Mutations in an antibody Fv modelled against a HicB-like antitoxin

The starting design was an antibody Fv set against a HicB-like antitoxin domain-containing protein from Cytophagales, with VH over acidic loops of the target and VL along a helix and a neighbouring strand. Every structure and binding outcome here was computed, and none was measured.

Target sequence: MHEMKSRNYKVHITKQEDGGYMANIPSLQHCFSFGETIEEAIEHVKEALEGVLMVMEEKGLPIPDDNDVIEASITISESSSKNRLSNLVSA

Starting design: VH: EVQLVESGGGLVQPGKSLKLSCEASGFTFSKSSMHWVRQAPGRGLESVAYIARKGSSPKYADAVKGRFTVSRDNAKNLLFLQMNILKSEDTAMYYCARLRTHPDYWGQGTMVTVSS VL: DIQMTQSPSSLPASLGDRVTINCQASQDIEIHLNWYQQKPGKAPKLLIYYARKLLDGVPSRFSGSGSGRDSSFTISSLESEDIGSYYCQQEDPSSATFGPGTKLEIK

This is the structural model for those sequences.
């Protein structure tokens, strides 16, 4: 076999308050893991992803991917904006 | 090679205190969260205490809250469990463990017997 | 806060039997469940993580399945070295919650 299929997934990494990192894949319900380093969290979430996909395949559920997802970020820089930024985030 | 070696167990009377130690090697201890897990004779595994890499945010089983204190010395690669006001139900093998890794790592355990 | 149960608590079985152990969590934990084997006098040994993934070196006769609140562990053909206790464990970053265990005995 020489044709390969791949699915792309976006990973969000959140630093934990007590140290360490949570990694999650927002397009998949409950696909998350933890690691002591960013690299470990990524490796663990790849393993969790494989498990989630196996469960979804067994249940005959449609399997999403992020191949068409484009992520961007928006930065708001305001010299006195801490109060305004808090109002924007809390909506 | 990862090693976890517990020490400090023994026979102790109810109401007394005991301090367990665990010496770690073969991994970066200062970047790892750590656990104490116990097993009463003939019983199942019970998570006793958790401590994050920096020593912050310790968590305890309800049965030991207020009596046990987990701490660590990252410079010496040591994990500790201070057990105060010991009760007969604290009799167990106590394991030092690094969980949340695949594979995980466990020591051989140190036996604590609380008896008159 | 999560409580784990296991059934059966004791499981006598014959060599070559297919053995299944069940685990229930009090909340939906999806695939965040591990299986441990503990032989008498030894520390527990992780066999399966994320409900279904075998650690390297674990024999293929061991398997895990399930998701959500209900998971199971299976030995496809029981061997004498499989004697021991088996625990499910919910994987949580700040705690570990073990099931009460299943003692597997050879008849």
């Amino acid at each position: 076999m020489h044709e390969m299929k791949s699915r792309n997934y976006k990973v969000h990494i959140t630093k934990q308050e007590d140290g360490g990192y949570m990694a999650n894949i927002p397009s998949l319900q409950h696909c998350f893991s933890f690691g002591e380093t960013i690299e470990e969290a990524i490796e663990h979430v790849k393993e969790a992803l494989e498990g989630v996909l196996m469960v979804m395949e067994e249940k005959g559920l449609p399997i999403p991917d992020d191949n068409d997802v484009i992520e961007a970020s928006i930065t708001i820089s305001e010299s006195s904006s801490k109060n305004r930024l808090s109002n924007l985030v809390s909506a | 090679e990862v090693q976890l070696v517990e020490s400090g167990g023994g026979l102790v009377q109810p109401g007394k205190s005991l301090k367990l130690s665990c010496e770690a090697s073969g991994f970066t201890f200062s970047k790892s969260s750590m656990h104490w897990v116990r097993q009463a004779p003939g019983r199942g595994l019970e998570s006793v205490a958790y401590i994050a890499r920096k020593g912050s945010s310790p968590k305890y089983a309800d049965a030991v809250k207020g009596r046990f204190t987990v701490s660590r010395d990252n410079a010496k690669n040591l994990l500790f469990l201070q057990m105060n006001i010991l009760k007969s139900e604290d009799t167990a093998m106590y394991y030092c463990a690094r969980l949340r890794t695949h594979p995980d790592y466990w020591g051989q355990g140190t036996m604590v017997t609380v008896s008159s | 806060d999560i409580q784990m149960t296991q059934s059966p608590s004791s499981l006598p079985a014959s060599l070559g039997d297919r053995v299944t152990i069940n685990c229930q969590a009090s909340q939906d934990i999806e695939i965040h469940l591990n299986w441990y084997q503990q032989k008498p006098g030894k520390a527990p040994k992780l066999l399966i993580y994320y409900a279904r993934k075998l650690l390297d070196g674990v024999p293929s006769r061991f398997s895990g399945s399930g998701s959500g609140r209900d998971s199971s562990f299976t030995i496809s053909s029981l061997e004498s070295e499989d004697i021991g206790s088996y625990y499910c464990q919910q994987e949580d970053p700040s705690s570990a919650t073990f099931g009460p265990g299943t003692k597997l005995e050879i008849k």

Numbering is sequential along each chain, and residues without a VH or VL prefix belong to the target. CDR-H1 and CDR-H2 met Glu36 and Asp18. CDR-L1 and CDR-L2 followed the helix from Glu47 to Glu58, and VL His32 reached His30 and Phe32.

1. The first candidate carried VL R52S in CDR-L2, where the arginine lay against Met54 and formed a salt bridge with Glu58. The bottom line was poorer predicted binding. The serine variant could not be placed reliably on the target, so its contacts were unknown. Losing arginine's long, charged side chain beside the acidic helix probably contributed.

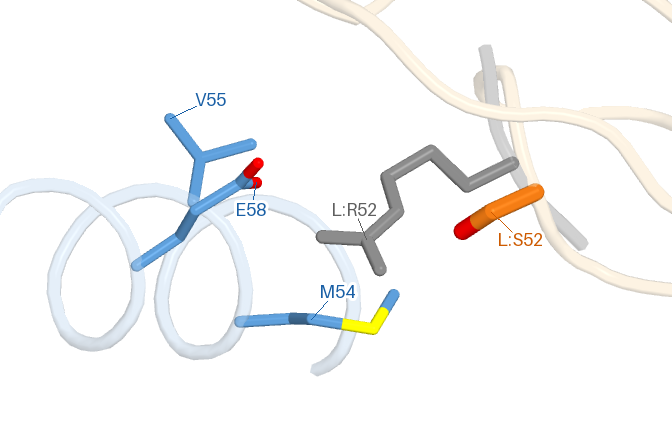
VL R52S near Met54, Val55 and Glu58, with the old side chain gray, the new one orange and target residues blue. Dashes in these pictures mark polar contacts in a single prediction; only those that persist from model to model count as bonds in the text.

2. VH Y50H changed a CDR-H2 tyrosine that only grazed Asp18. With this mutation, the Fv was expected to bind about as tightly as before. The histidine made no consistent contact, and a hydrogen bond to Glu36 passed from VH Ser33 to VH Ser32. The position appeared peripheral, and the starting design was retained.

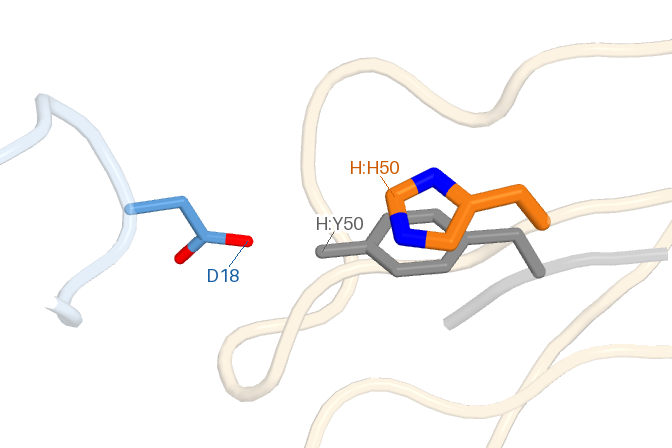
VH Y50H with target Asp18.

3. VH S33T altered a CDR-H1 serine that hydrogen-bonded to Glu36 through both backbone and side chain. Affinity was predicted to increase, and this became the best design so far. Threonine kept only the backbone bond. Elsewhere, VH His102 gained a hydrogen bond to His44, and VL Ser67 lost one to Lys59. These exchanges did not clearly explain the gain, although the branched side chain may have steadied the loop.

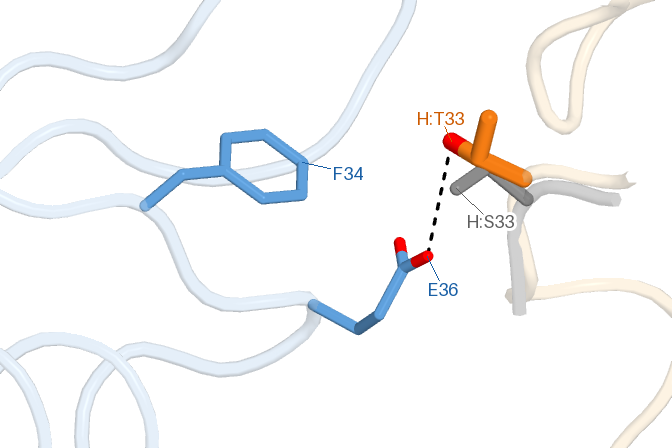
VH S33T with target Phe34 and Glu36.

4. On the VH S33T background, VL I31T replaced a CDR-L1 isoleucine that rested on Ala48 and Val52 in the helix. The prediction was much poorer binding. No dependable bound arrangement emerged. Threonine is shorter and more polar, and probably could not fill this hydrophobic site as isoleucine had.

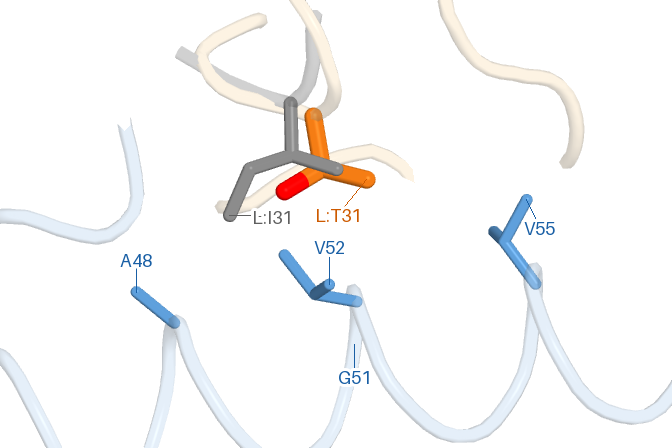
VL I31T with target Ala48, Gly51, Val52 and Val55.

5. VH K31R exchanged a CDR-H1 lysine that had only marginal contact with Glu36. The candidate was expected to bind about as tightly, and was not carried forward. Arginine remained just as marginal. VH Ser32 gained a hydrogen bond to Glu36, and VH Arg98 took over the salt bridge to it from VH Arg53, suggesting a reshuffling of partners with little net benefit.

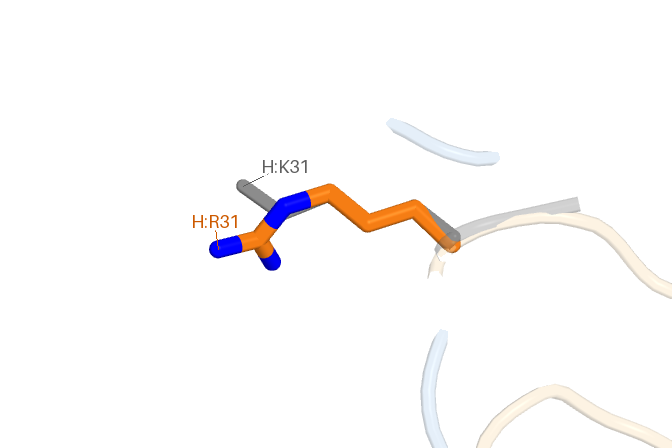
VH K31R, with no target residue close enough to be drawn.

6. VL Y50N removed a CDR-L2 ring that lay across His44, Glu47 and Ala48. Predicted affinity decreased. The model gave no trustworthy placement for the complex. A small amide probably could not replace the broad surface that tyrosine presented to the helix.

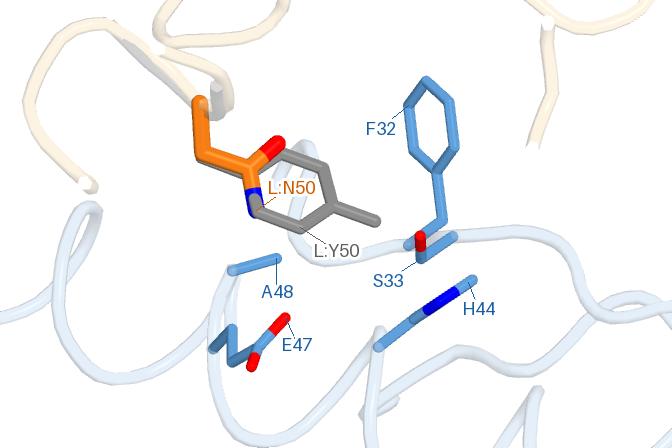
VL Y50N with target His44, Glu47 and Ala48.

7. VL E30M changed a CDR-L1 glutamate whose only partner was His30. The result was greatly improved predicted binding, making VH S33T with VL E30M the best design so far. Methionine kept the His30 contact and also reached Val52 and Val55. Covering these valines with a flexible, nonpolar chain, while removing a negative charge near an acidic target, probably explained the gain. It came despite loss of the hydrogen bond between VH His102 and His44 and of the packing between VL Lys53 and Glu47.

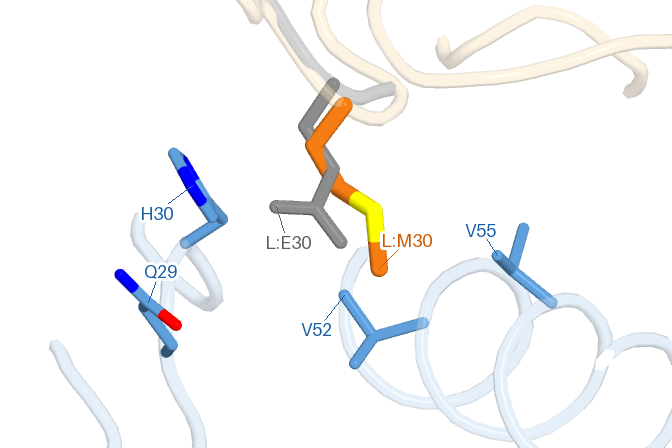
VL E30M with target His30, Val52 and Val55.

8. In this double mutant, VL I31V shortened the isoleucine that touched Ala48 and Val52 by one carbon. The Fv was expected to bind less tightly. Valine contacted Gly51 and neither former partner, suggesting that a hydrophobic side chain also needed sufficient reach here.

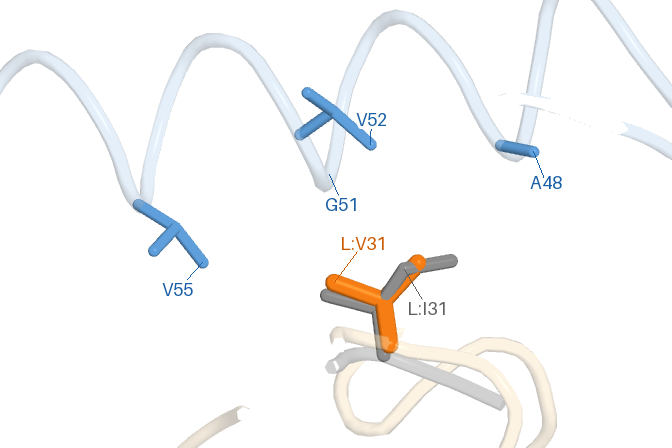
VL I31V with target Ala48, Gly51 and Val52.

9. VL I31L replaced the same isoleucine, still against Ala48 and Val52, with its isomer. Affinity was predicted to fall sharply. Leucine met Gly51 and Val55 instead, and a new hydrogen bond from VL Tyr50 to target Ser33 did not compensate. Together with threonine and valine, this suggested that the site depended on isoleucine's particular length and branching.

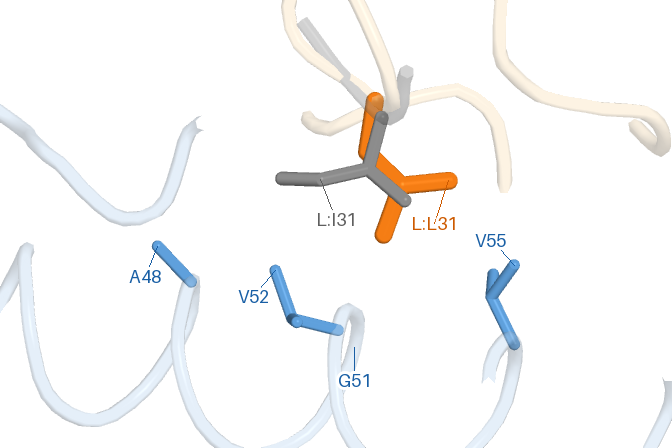
VL I31L with target Ala48, Gly51, Val52 and Val55.

10. VL R52K substituted the CDR-L2 arginine that paired with Glu58. The outcome was poorer predicted binding. Lysine kept the salt bridge and touched Met54, so the contacts did not explain the decline. Since serine also fared worse, arginine's broad guanidinium group may have offered something beyond charge.

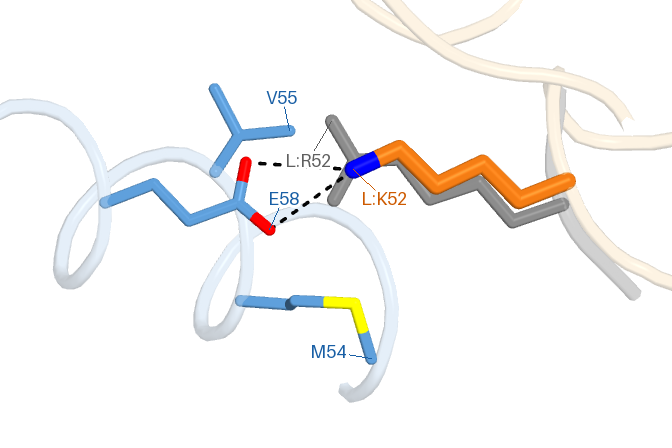
VL R52K with target Met54, Val55 and Glu58.

11. VH K54R changed a CDR-H2 lysine that hydrogen-bonded to the Glu17 backbone, leaned on Asp18 and shared a backbone-to-backbone bond with it. Binding was expected to be about as tight, and lysine was retained. Arginine reproduced all three interactions, consistent with a contact governed largely by the main chain.

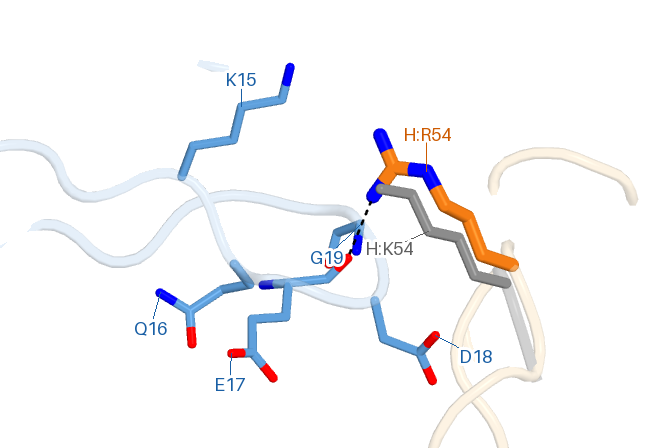
VH K54R with target Glu17 and Asp18.

12. VH R53Q replaced a CDR-H2 arginine that touched Gly19 and held Glu36 by a salt bridge and a hydrogen bond to its backbone. Predicted affinity increased, and the mutation joined VH S33T and VL E30M in the best design so far. Glutamine kept the Gly19 contact and the bond to the Glu36 backbone, exchanged the salt bridge for a hydrogen bond, and added a backbone-to-backbone bond with Asp18. The shorter side chain may have let the loop settle more closely.

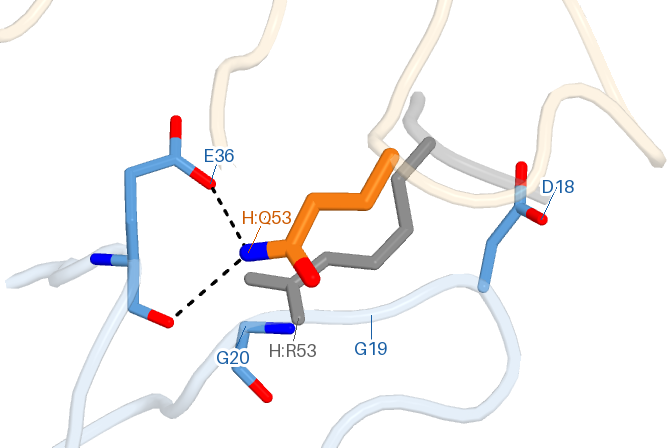
VH R53Q with target Asp18, Gly19 and Glu36.

13. In the triple mutant, VL Y50E replaced the tyrosine lying against Glu47 and Ala48. The prediction was much poorer binding. Glutamate touched both residues but brought its negative charge close to Glu47, and VH His102 lost contact with His44. Repulsion probably compounded the loss of the ring, which asparagine had also lacked.

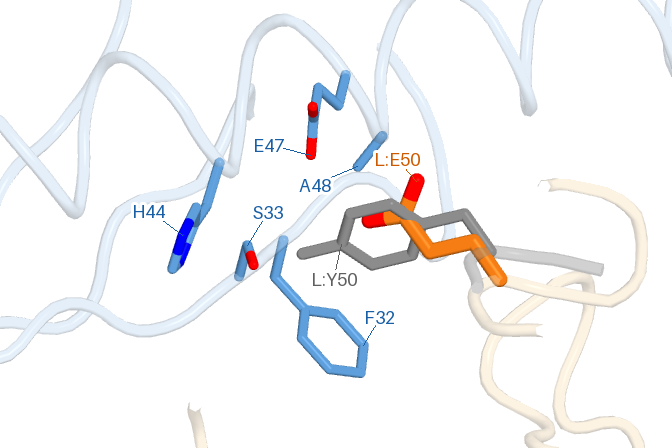
VL Y50E with target His44, Glu47 and Ala48.

14. VH A52N enlarged a CDR-H2 alanine that sat against Asp18. The Fv was expected to bind far less tightly. Asparagine kept that contact and added a hydrogen bond to Asp18, but VH Lys54 lost its bonds to the backbones of Glu17 and Asp18. The extra bulk probably disturbed the close fit between the two loops.

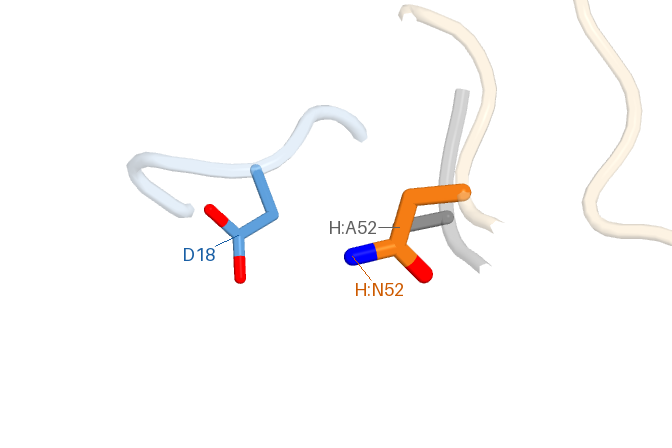
VH A52N with target Asp18.

15. VH K54Y replaced the lysine engaged with Glu17 and Asp18. Predicted affinity stayed about the same, and the mutation was not adopted. Tyrosine lost the Glu17 hydrogen bond, kept the backbone pairing with Asp18, and lay against Asp18 and Gly19. As with arginine, the preserved main-chain bond seemed to matter more than the side chain.

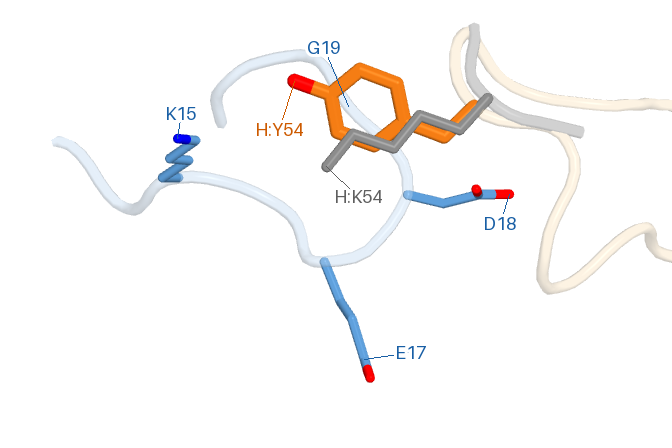
VH K54Y with target Glu17, Asp18 and Gly19.

The best design overall combined VH S33T/R53Q with VL E30M. It was predicted to bind far better than the starting design, and its interface was modelled with confidence.

Final design: VH: EVQLVESGGGLVQPGKSLKLSCEASGFTFSKSTMHWVRQAPGRGLESVAYIAQKGSSPKYADAVKGRFTVSRDNAKNLLFLQMNILKSEDTAMYYCARLRTHPDYWGQGTMVTVSS VL: DIQMTQSPSSLPASLGDRVTINCQASQDIMIHLNWYQQKPGKAPKLLIYYARKLLDGVPSRFSGSGSGRDSSFTISSLESEDIGSYYCQQEDPSSATFGPGTKLEIK

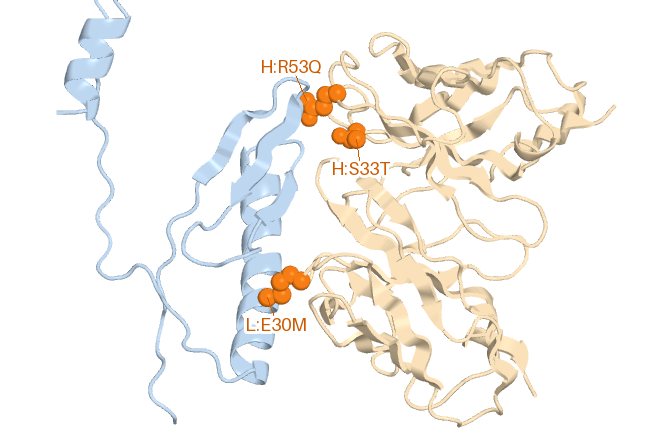
The whole final complex, with the target pale blue, the binder pale orange and side chains differing from the start as orange spheres.

On the target helix, the predictions favored well-fitted hydrophobic coverage: methionine at VL 30 against Val52 and Val55, isoleucine at VL 31 against Ala48 and Val52, and tyrosine at VL 50 across Glu47 and Ala48. Arginine was preferred at VL 52, opposite Glu58. At the acidic loops, they favored a close hydrogen-bonded fit, with threonine at VH 33 and glutamine at VH 53 addressing Glu36, and a small alanine at VH 52 leaving room for VH 53 to 57 to bond with Asp18. VH 31, 50 and 54 tolerated the substitutions tried, without benefit. The changes to avoid, according to the predictions, were negative charge beside Glu47, loss of the VL 50 ring, added bulk at VH 52, and even conservative replacements at VL 31 or VL 52.